Designing a minibinder against a Bacteroidota response regulator

A proline in a surface loop stood out at one side of the binding site on the target, a two-component response regulator from Bacteroidota. Nearby lay a helical face bearing isoleucine, methionine, alanine and tyrosine, with charged residues around its edges.

Target sequence: MKKILLVDDEPNIIMALEYTLRKNNYNIFIARDGEEAILLSEKLQPDLIILDIMMPKVDGYEVLEYLRQHETLKYTTQTIIISAKQKETDVQKALSLGAKEYIKKPFSMKKLLNTVTDLLTPNQ

Starting minibinder, 86 residues: MKEFTKKQLINLLIFLMKEYADYYLDEDVSEKFRKEVKKEIKKLVKKKVKHMSYGDLVDYVFGDDDDMQDDVLEVIEKVRKKHKLN

Folding the sequences together gives this model.
């Protein structure tokens, strides 16, 4: 069962994502900020992180940089960014830091699920 | 797996539609206009859900969001027309 770490401080987004992903047989873990995301990434070694950029203290770019430089997680953990930031420069920054996909808020839960499935499908 | 109550689904739907409203509204629109759009979204949802089954509501929230986006755009246009008549 693939492990997914959800990182967002908005309870409505977390609630919708958790429901959608658990229904599709993923093992879900939740971090409410970037510091918790880093801690749980080390502990859990998730297959995927769904990561919001706009967070207090440690933002999503800092989490991406951490993952990119990590000895093992950089090879084992994929990242989807979800963000209200709409500018192409924000998208390119996230992709340059190693994000596999960038999904702009607002987004449909169906589109997010399709993206997750594509990334975690055995035939990649 | 925890299922949503109908009340939880309605609250989630209102949240998601307000997110689409914020996306479609320019940063330059007044706070009054933005709040009025969000108020009309709540009214629309409450009227719409009276005639929906639980399953219909689940499909509306978690399915394709084309109808949700169209509903938000209609609310914005309705409020915009009100302000042009002032």
């Amino acid at each position: 069962m693939k492990k997914i770490l959800l990182v967002d401080d908005e309870p409505n987004i977390i609630m919708a994502l958790e429901y959608t992903l658990r229904k599709n047989n993923y093992n879900i873990f939740i971090a409410r900020d970037g510091e918790e995301a880093i801690l749980l990434s080390e502990k859990l070694q998730p297959d995927l992180i769904i990561l919001d950029i706009m967070m207090p203290k440690v933002d999503g770019y800092e989490v991406l940089e951490y993952l990119r430089q990590h000895e093992t997680l950089k090879y084992t953990t994929q990242t989807i960014i979800i963000s209200a930031k709409q500018k192409e420069t924000d998208v390119q920054k996230a992709l340059s830091l190693g994000a596999k996909e960038y999904i702009k808020k607002p987004f449909s839960m169906k589109k997010l699920l399709n993206t997750v499935t594509d990334l975690l499908t055995p035939n990649q | 797996m925890k299922e949503f109550t109908k009340k939880q689904l309605i609250n989630l739907l209102i949240f998601l539609m307000k997110e689409y409203a914020d996306y479609y509204l320019d940063e330059d629109v007044s706070e009054k206009f933005r709040k009025e759009v969000k108020k009309e979204i709540k009214k629309l949802v409450k009227k719409k859900v009276k005639h929906m089954s639980y399953g219909d509501l689940v499909d509306y929230v978690f399915g394709d969001d084309d109808d949700m986006q169209d509903d938000v755009l209609e609310v914005i246009e309705k409020v915009r027309k009100k302000h042009k008549l002032n």

Binding was never measured, and every structure and outcome described here was computed.

In the starting model, the binder's Met1 and Phe4, in its N-terminal loop, and Leu12 and Phe15, in its first helix, lay along the target's helical face. Further along the first helix, Tyr20 and Tyr23 met the target's Pro106. The binder's third helix supplied Phe62, and the following loop placed Asp64 and Asp65 beside the target's Lys110 and Ser108.

Predicted binding to the target under F4Y was preserved. In the binder's N-terminal loop, tyrosine rested against the target's Met15 and Tyr19 just as phenylalanine had. The added hydroxyl made no new contact, and the mutation was not kept.

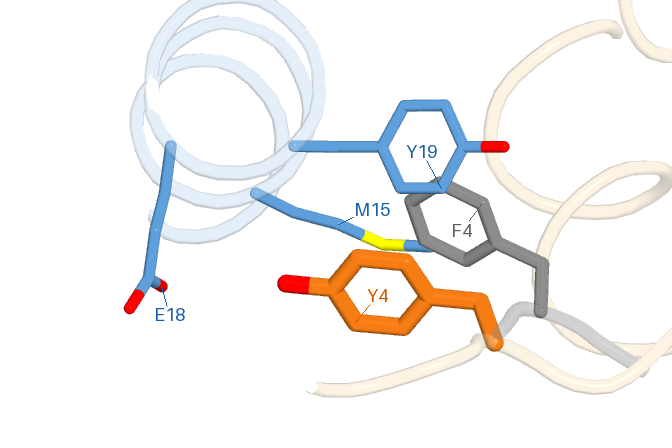
F4Y beside the target's Met15, Glu18 and Tyr19, with the old side chain in gray, the new one in orange and target residues in blue. Only one of the repeated predictions is pictured each time, with dashes for its possible hydrogen bonds; the text counts only contacts that most of the models share.

When F15N was introduced into the starting design, predicted binding declined. Phe15 in the binder's first helix had spanned the target's Glu10, Asn12 and Ile13, whereas the small, polar asparagine reached only Asn12. The binder shifted, bringing its Leu16 against the target's Asn12 and Ile13 and its Glu19 near the like-charged target Glu10. Its Leu12, Asp64 and Asp65 also lost contacts, suggesting that the ring had helped to seat the whole binder.

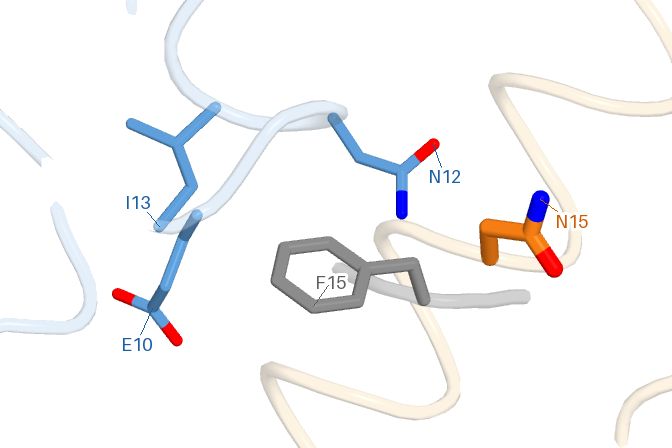
F15N with the target's Glu10, Asn12 and Ile13.

The predicted effect of F62V+D65S was much weaker binding. The binder's Phe62 had nestled among the target's Ala16, Tyr19 and Met109, and its Asp65 had touched target Ser108, but the variant could not be placed reliably on the target. Valine may have been too small for that hydrophobic patch, although the effects of the two mutations could not be separated.

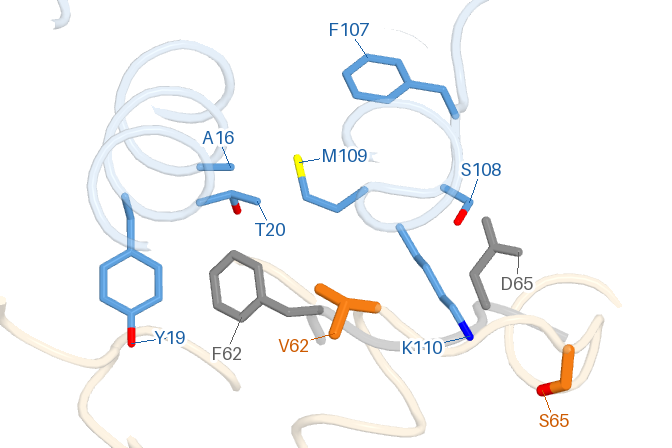
F62V+D65S with target residues including Ala16, Tyr19, Ser108 and Met109.

The Y23H variant was predicted to bind about as well as the starting design. Histidine at this first-helix position stayed against the target's Pro106 but no longer reached its Gln86, while the binder's Leu12 picked up target Met15. A smaller ring seemed adequate here, but with no advantage it was not adopted.

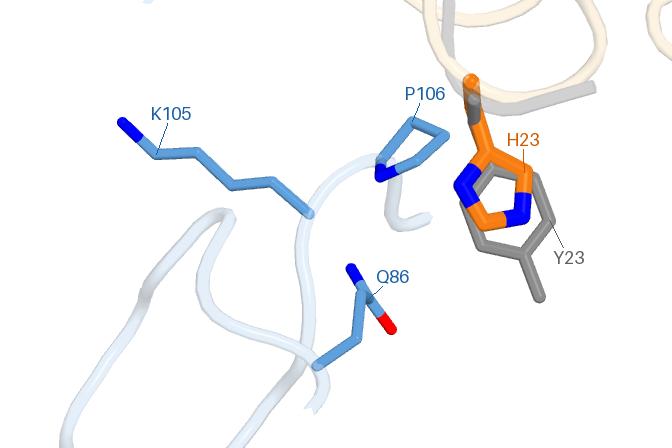
Y23H near the target's Gln86, Lys105 and Pro106.

D64G left the binder's modelled hold on the target looser. Glycine removed the salt bridge from this binder loop to the target's Lys110 and offered no lasting contact in its place. The binder's Leu12 gained target Met15, but its Phe62 parted from target Met109. Both the missing charge and a more flexible backbone could have contributed.

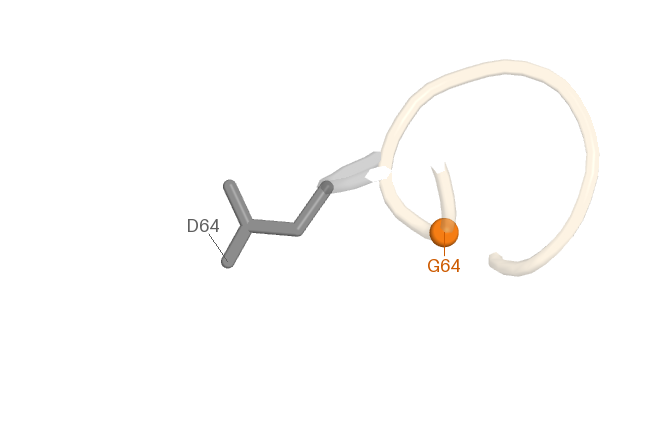
D64G, with the old binder laid onto the new pose and no target residue close enough to be drawn.

Under M1V, predicted binding improved. At the binder's N-terminus, methionine had touched only the target's Lys23, while valine lay against Tyr19 and Arg22 as well. The binder's Glu3 also formed a hydrogen bond to target Tyr19. The compact, branched side chain probably let the end of the chain settle more closely against the target helix. This variant became the best design so far, and Val1 was carried forward.

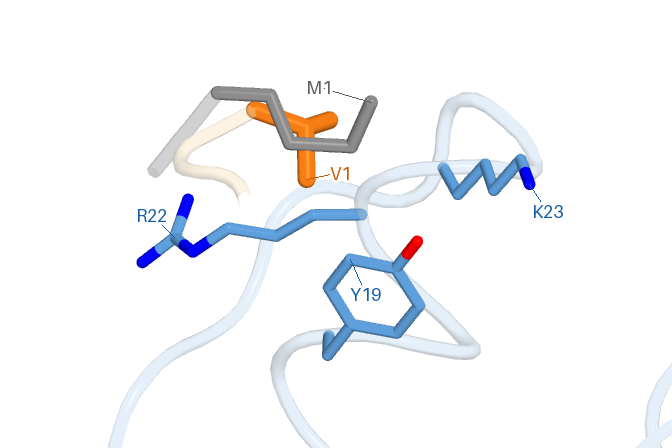
M1V beside the target's Tyr19, Arg22 and Lys23.

When Y20W+Y23H was introduced into that design, computed binding declined. Both new rings in the first helix still met the target's Pro106, and tryptophan extended to target Phe107, while histidine gave up target Gln86. The binder's Leu12 gained target Met15 and its Asp65 a hydrogen bond to target Ser108. In exchange, its Glu3 lost the bond to target Tyr19 and its Asp64 fitted less closely against target Lys110. The bulkier ring may have displaced the binder slightly.

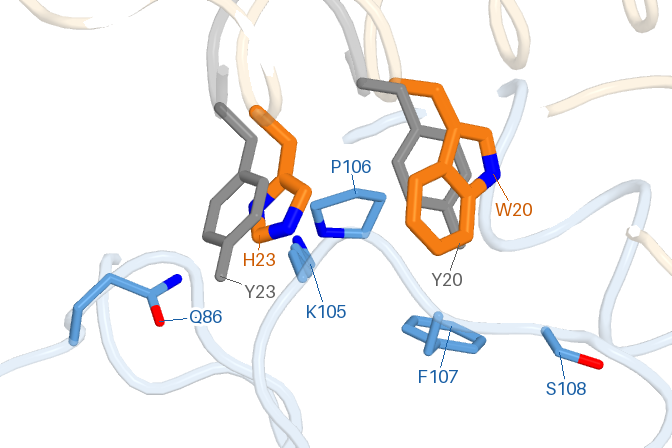
Y20W+Y23H with the target's Gln86, Lys105, Pro106, Phe107 and Ser108.

The expected effect of V49S was that binding became neither stronger nor weaker. Position 49, in the binder's second helix, made no persistent contact with the target as either valine or serine. Valine was retained.

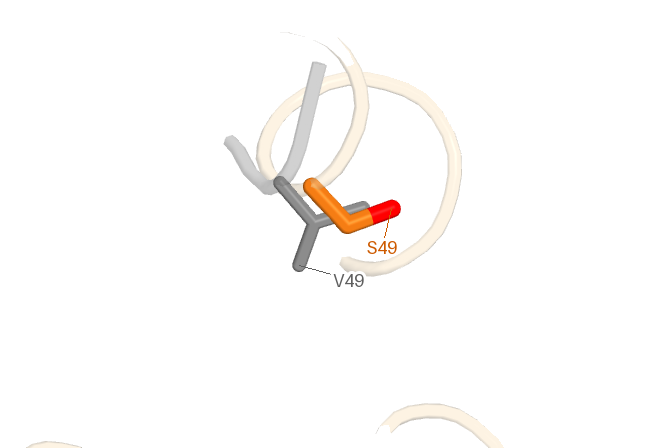
V49S, with no target residue near enough to be drawn.

The F15H+Y23H variant was predicted to bind far worse than the best design so far. The binder's His15 made a hydrogen bond to target Glu10 and still touched Asn12, but no longer covered Ile13. Its His23 kept only target Pro106, and its Glu3 lost the bond to target Tyr19. Since Y23H alone had been tolerated in the starting design, the likelier cause was the exchange of a hydrophobic ring for a polar one at position 15.

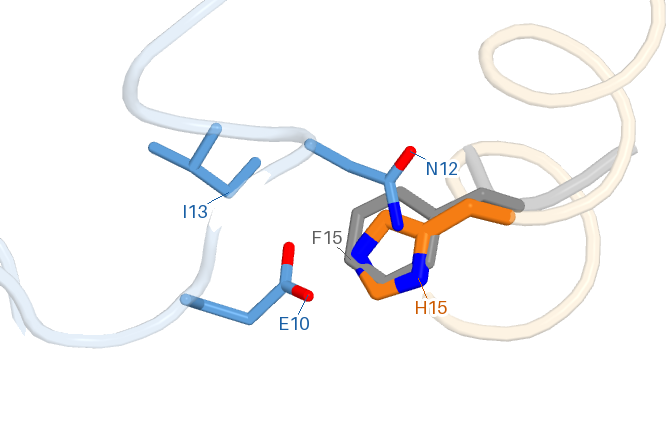
The F15H mutation of this pair, with the target's Glu10, Asn12 and Ile13.

Y20W alone left the predicted hold on the target looser. Tryptophan again reached the target's Phe107 as well as Pro106, but the binder's Glu3, Tyr23 and Phe62 lost their respective contacts with target Tyr19, Gln86 and Met109. Although binder Leu12 gained target Met15, making room for the larger ring apparently cost more across the interface than it returned.

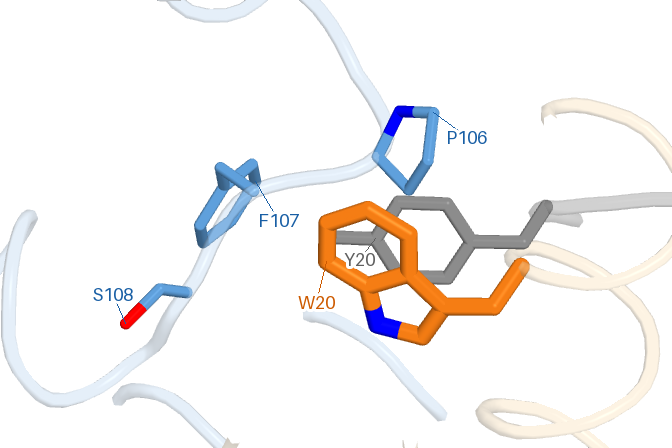
Y20W beside the target's Pro106, Phe107 and Ser108.

Modelled binding under D64S+D65E was severely impaired. In the binder loop, Ser64 lost hold of the target's Lys110, while Glu65 stayed against target Ser108 and added a hydrogen bond to it. The contacts of the binder's Glu3, Leu12, Tyr23 and Phe62 changed as they had with Y20W. A longer acid at position 65 seemed unable to stand in for the salt bridge lost next door.

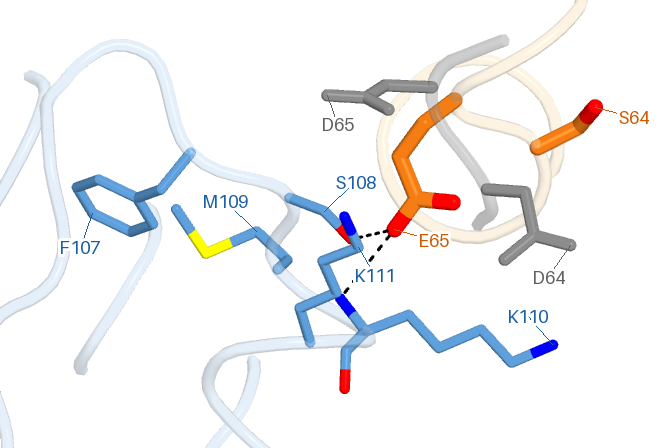
D64S+D65E along the target segment from Phe107 to Lys111.

When K2R+D64E was introduced into the best design so far, predicted binding declined sharply. In the binder's N-terminal loop, Lys2 had only grazed the target's Tyr19, and arginine merely brushed that residue and target Glu18. The binder's Glu64 kept both the close contact and the salt bridge with target Lys110, though its Glu3 lost the bond to target Tyr19. These modest changes did not explain so large a decline, and neither mutation could be singled out.

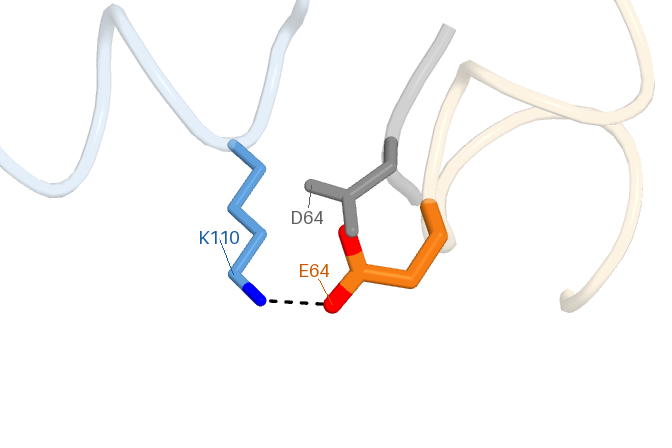
The D64E mutation of this pair, with the target's Lys110.

The computed effect of L12F was much weaker binding. Leu12 in the binder's first helix had sat against the target's Asn12 and Ala16, and phenylalanine kept both while adding target Met15. The contacts alone did not account for the result, though a large, rigid ring may have crowded the space between the helices.

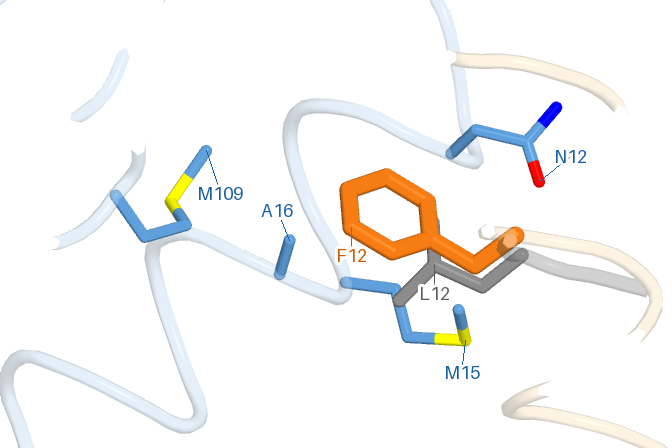
L12F among the target's Asn12, Met15, Ala16 and Met109.

The F15H+D65G variant was expected to bind far worse. Here the binder's His15 touched only target Asn12, giving up Glu10 and Ile13. Its Gly65 scarcely reached target Ser108, and its Asp64 lost the salt bridge to target Lys110. Separate parts of the interface were disturbed together, so either mutation could have contributed.

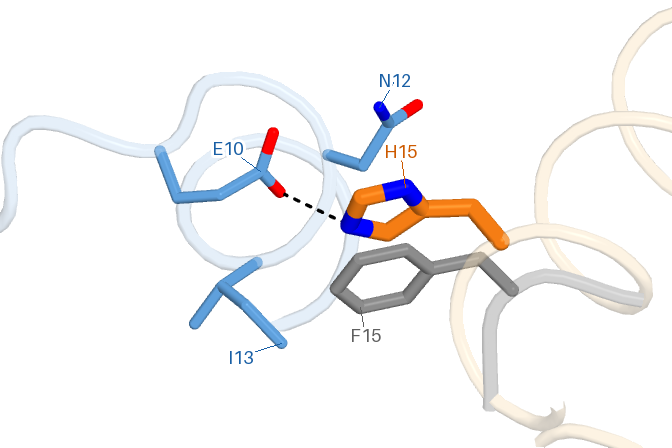
F15H from the F15H+D65G variant, beside the target's Glu10, Asn12 and Ile13.

F15Q left the binder's predicted hold much looser. Glutamine formed a hydrogen bond with the target's Asn12 but lost the contacts that phenylalanine had made with target Glu10 and Ile13. An exposed hydrogen bond must compete with water, and this one probably could not repay the loss of buried nonpolar surface.

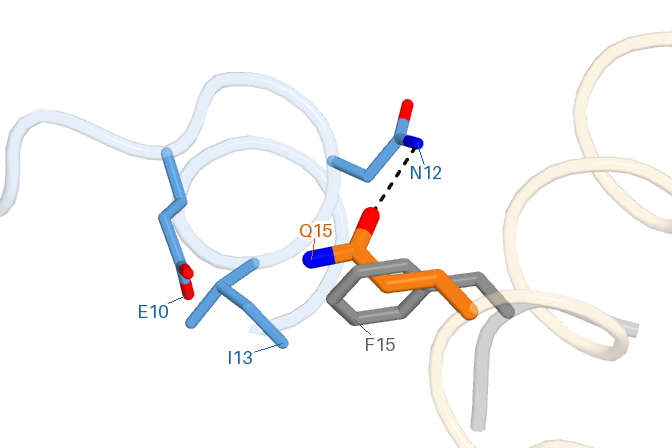
F15Q with the target's Glu10, Asn12 and Ile13.

Predicted binding under D65Q was impaired. Glutamine touched the target's Ser108 as aspartate had, yet the neighboring binder residue Asp64 came away from target Lys110 and lost its salt bridge. This suggested that Asp65 helped, through its charge or its effect on loop shape, to keep its neighbor in position.

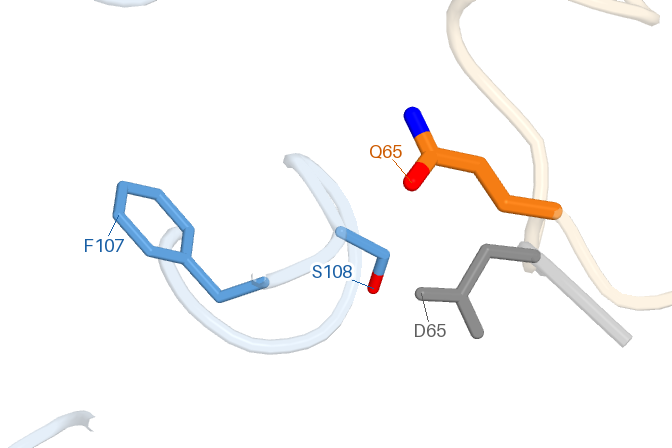
D65Q near the target's Phe107 and Ser108.

When Y20L was introduced, computed binding fell steeply. Tyr20 in the binder's first helix had lain against the target's Pro106, and with leucine there the model gave no trustworthy arrangement of the complex. Aromatic faces pair well with proline rings, which could explain why leucine fared even worse than the larger but still aromatic tryptophan.

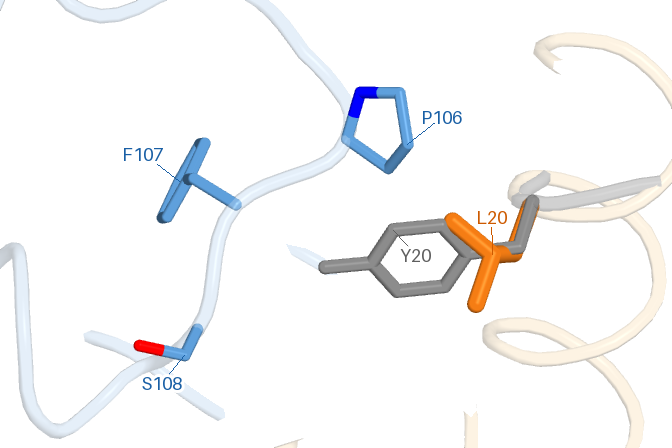
Y20L laid onto the earlier design's pose, with the target's Pro106, Phe107 and Ser108.

The predicted effect of F15T was far weaker binding. Like glutamine, threonine made a hydrogen bond to the target's Asn12 while losing its Glu10 and Ile13. Elsewhere the binder's Gln8 met target Met15, and its Asp64 lay less snugly against target Lys110. Every polar replacement for binder Phe15 had lost target Ile13, pointing to that hydrophobic contact as an important part of the ring's role.

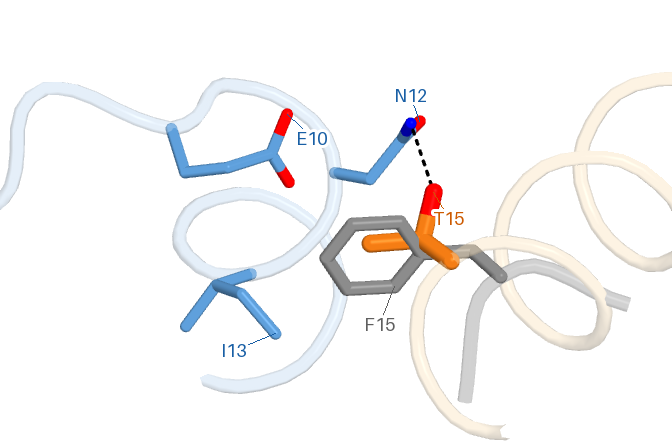
F15T beside the target's Glu10, Asn12 and Ile13.

The F4L+L12I variant was predicted to bind better than the best design so far. In the binder's N-terminal loop, Leu4 kept the contacts of phenylalanine with the target's Met15 and Tyr19. In the first helix, Ile12 stayed on target Ala16 and exchanged target Asn12 for Met15. The binder's Gln8 also reached that methionine, while its Asp64 lost some close contact with target Lys110 but kept the salt bridge. The aliphatic pair may have fitted more neatly around the methionine, though neither mutation was tested alone. Both were kept.

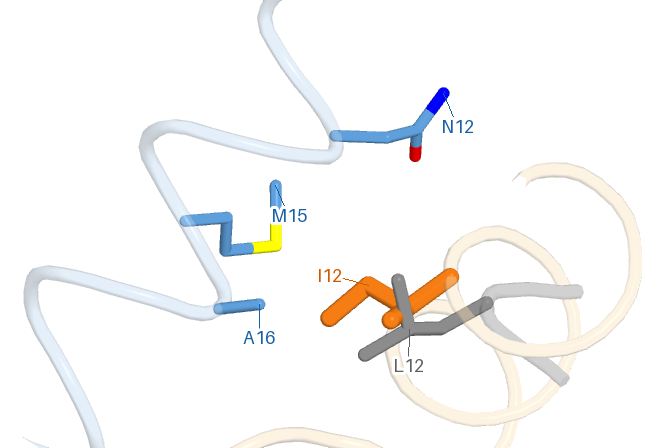
The L12I mutation of this pair, with the target's Asn12, Met15 and Ala16.

The best design overall thus carried M1V+F4L+L12I. It was predicted to bind far better than the starting design, and its interface was modelled with confidence.

Final sequence: VKELTKKQLINILIFLMKEYADYYLDEDVSEKFRKEVKKEIKKLVKKKVKHMSYGDLVDYVFGDDDDMQDDVLEVIEKVRKKHKLN

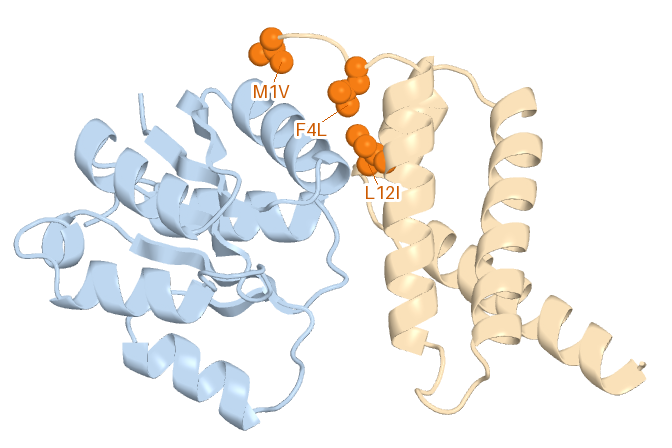
The whole final complex, with the target in pale blue, the binder in pale orange and the side chains changed by M1V+F4L+L12I as orange spheres.

Against this target, the predictions favored a binder built around aromatic anchors: Phe15 across the target's Glu10, Asn12 and Ile13, Tyr20 on its Pro106, and probably Phe62, changed only in a pair, among its Ala16, Tyr19 and Met109. Along the target helix they favored branched aliphatic side chains, with binder Val1 by target Arg22 and Lys23 and the binder's Leu4 and Ile12 together around target Met15. In the binder loop they favored keeping both aspartates, Asp64 paired with target Lys110 and Asp65 beside target Ser108. The binder tolerated tyrosine at position 4, histidine at 23 and serine at 49. The changes to avoid, by these predictions, were polar residues at binder position 15, phenylalanine at 12, tryptophan or leucine at 20, and replacement of either loop aspartate, even when the new side chain offered an extra contact or hydrogen bond.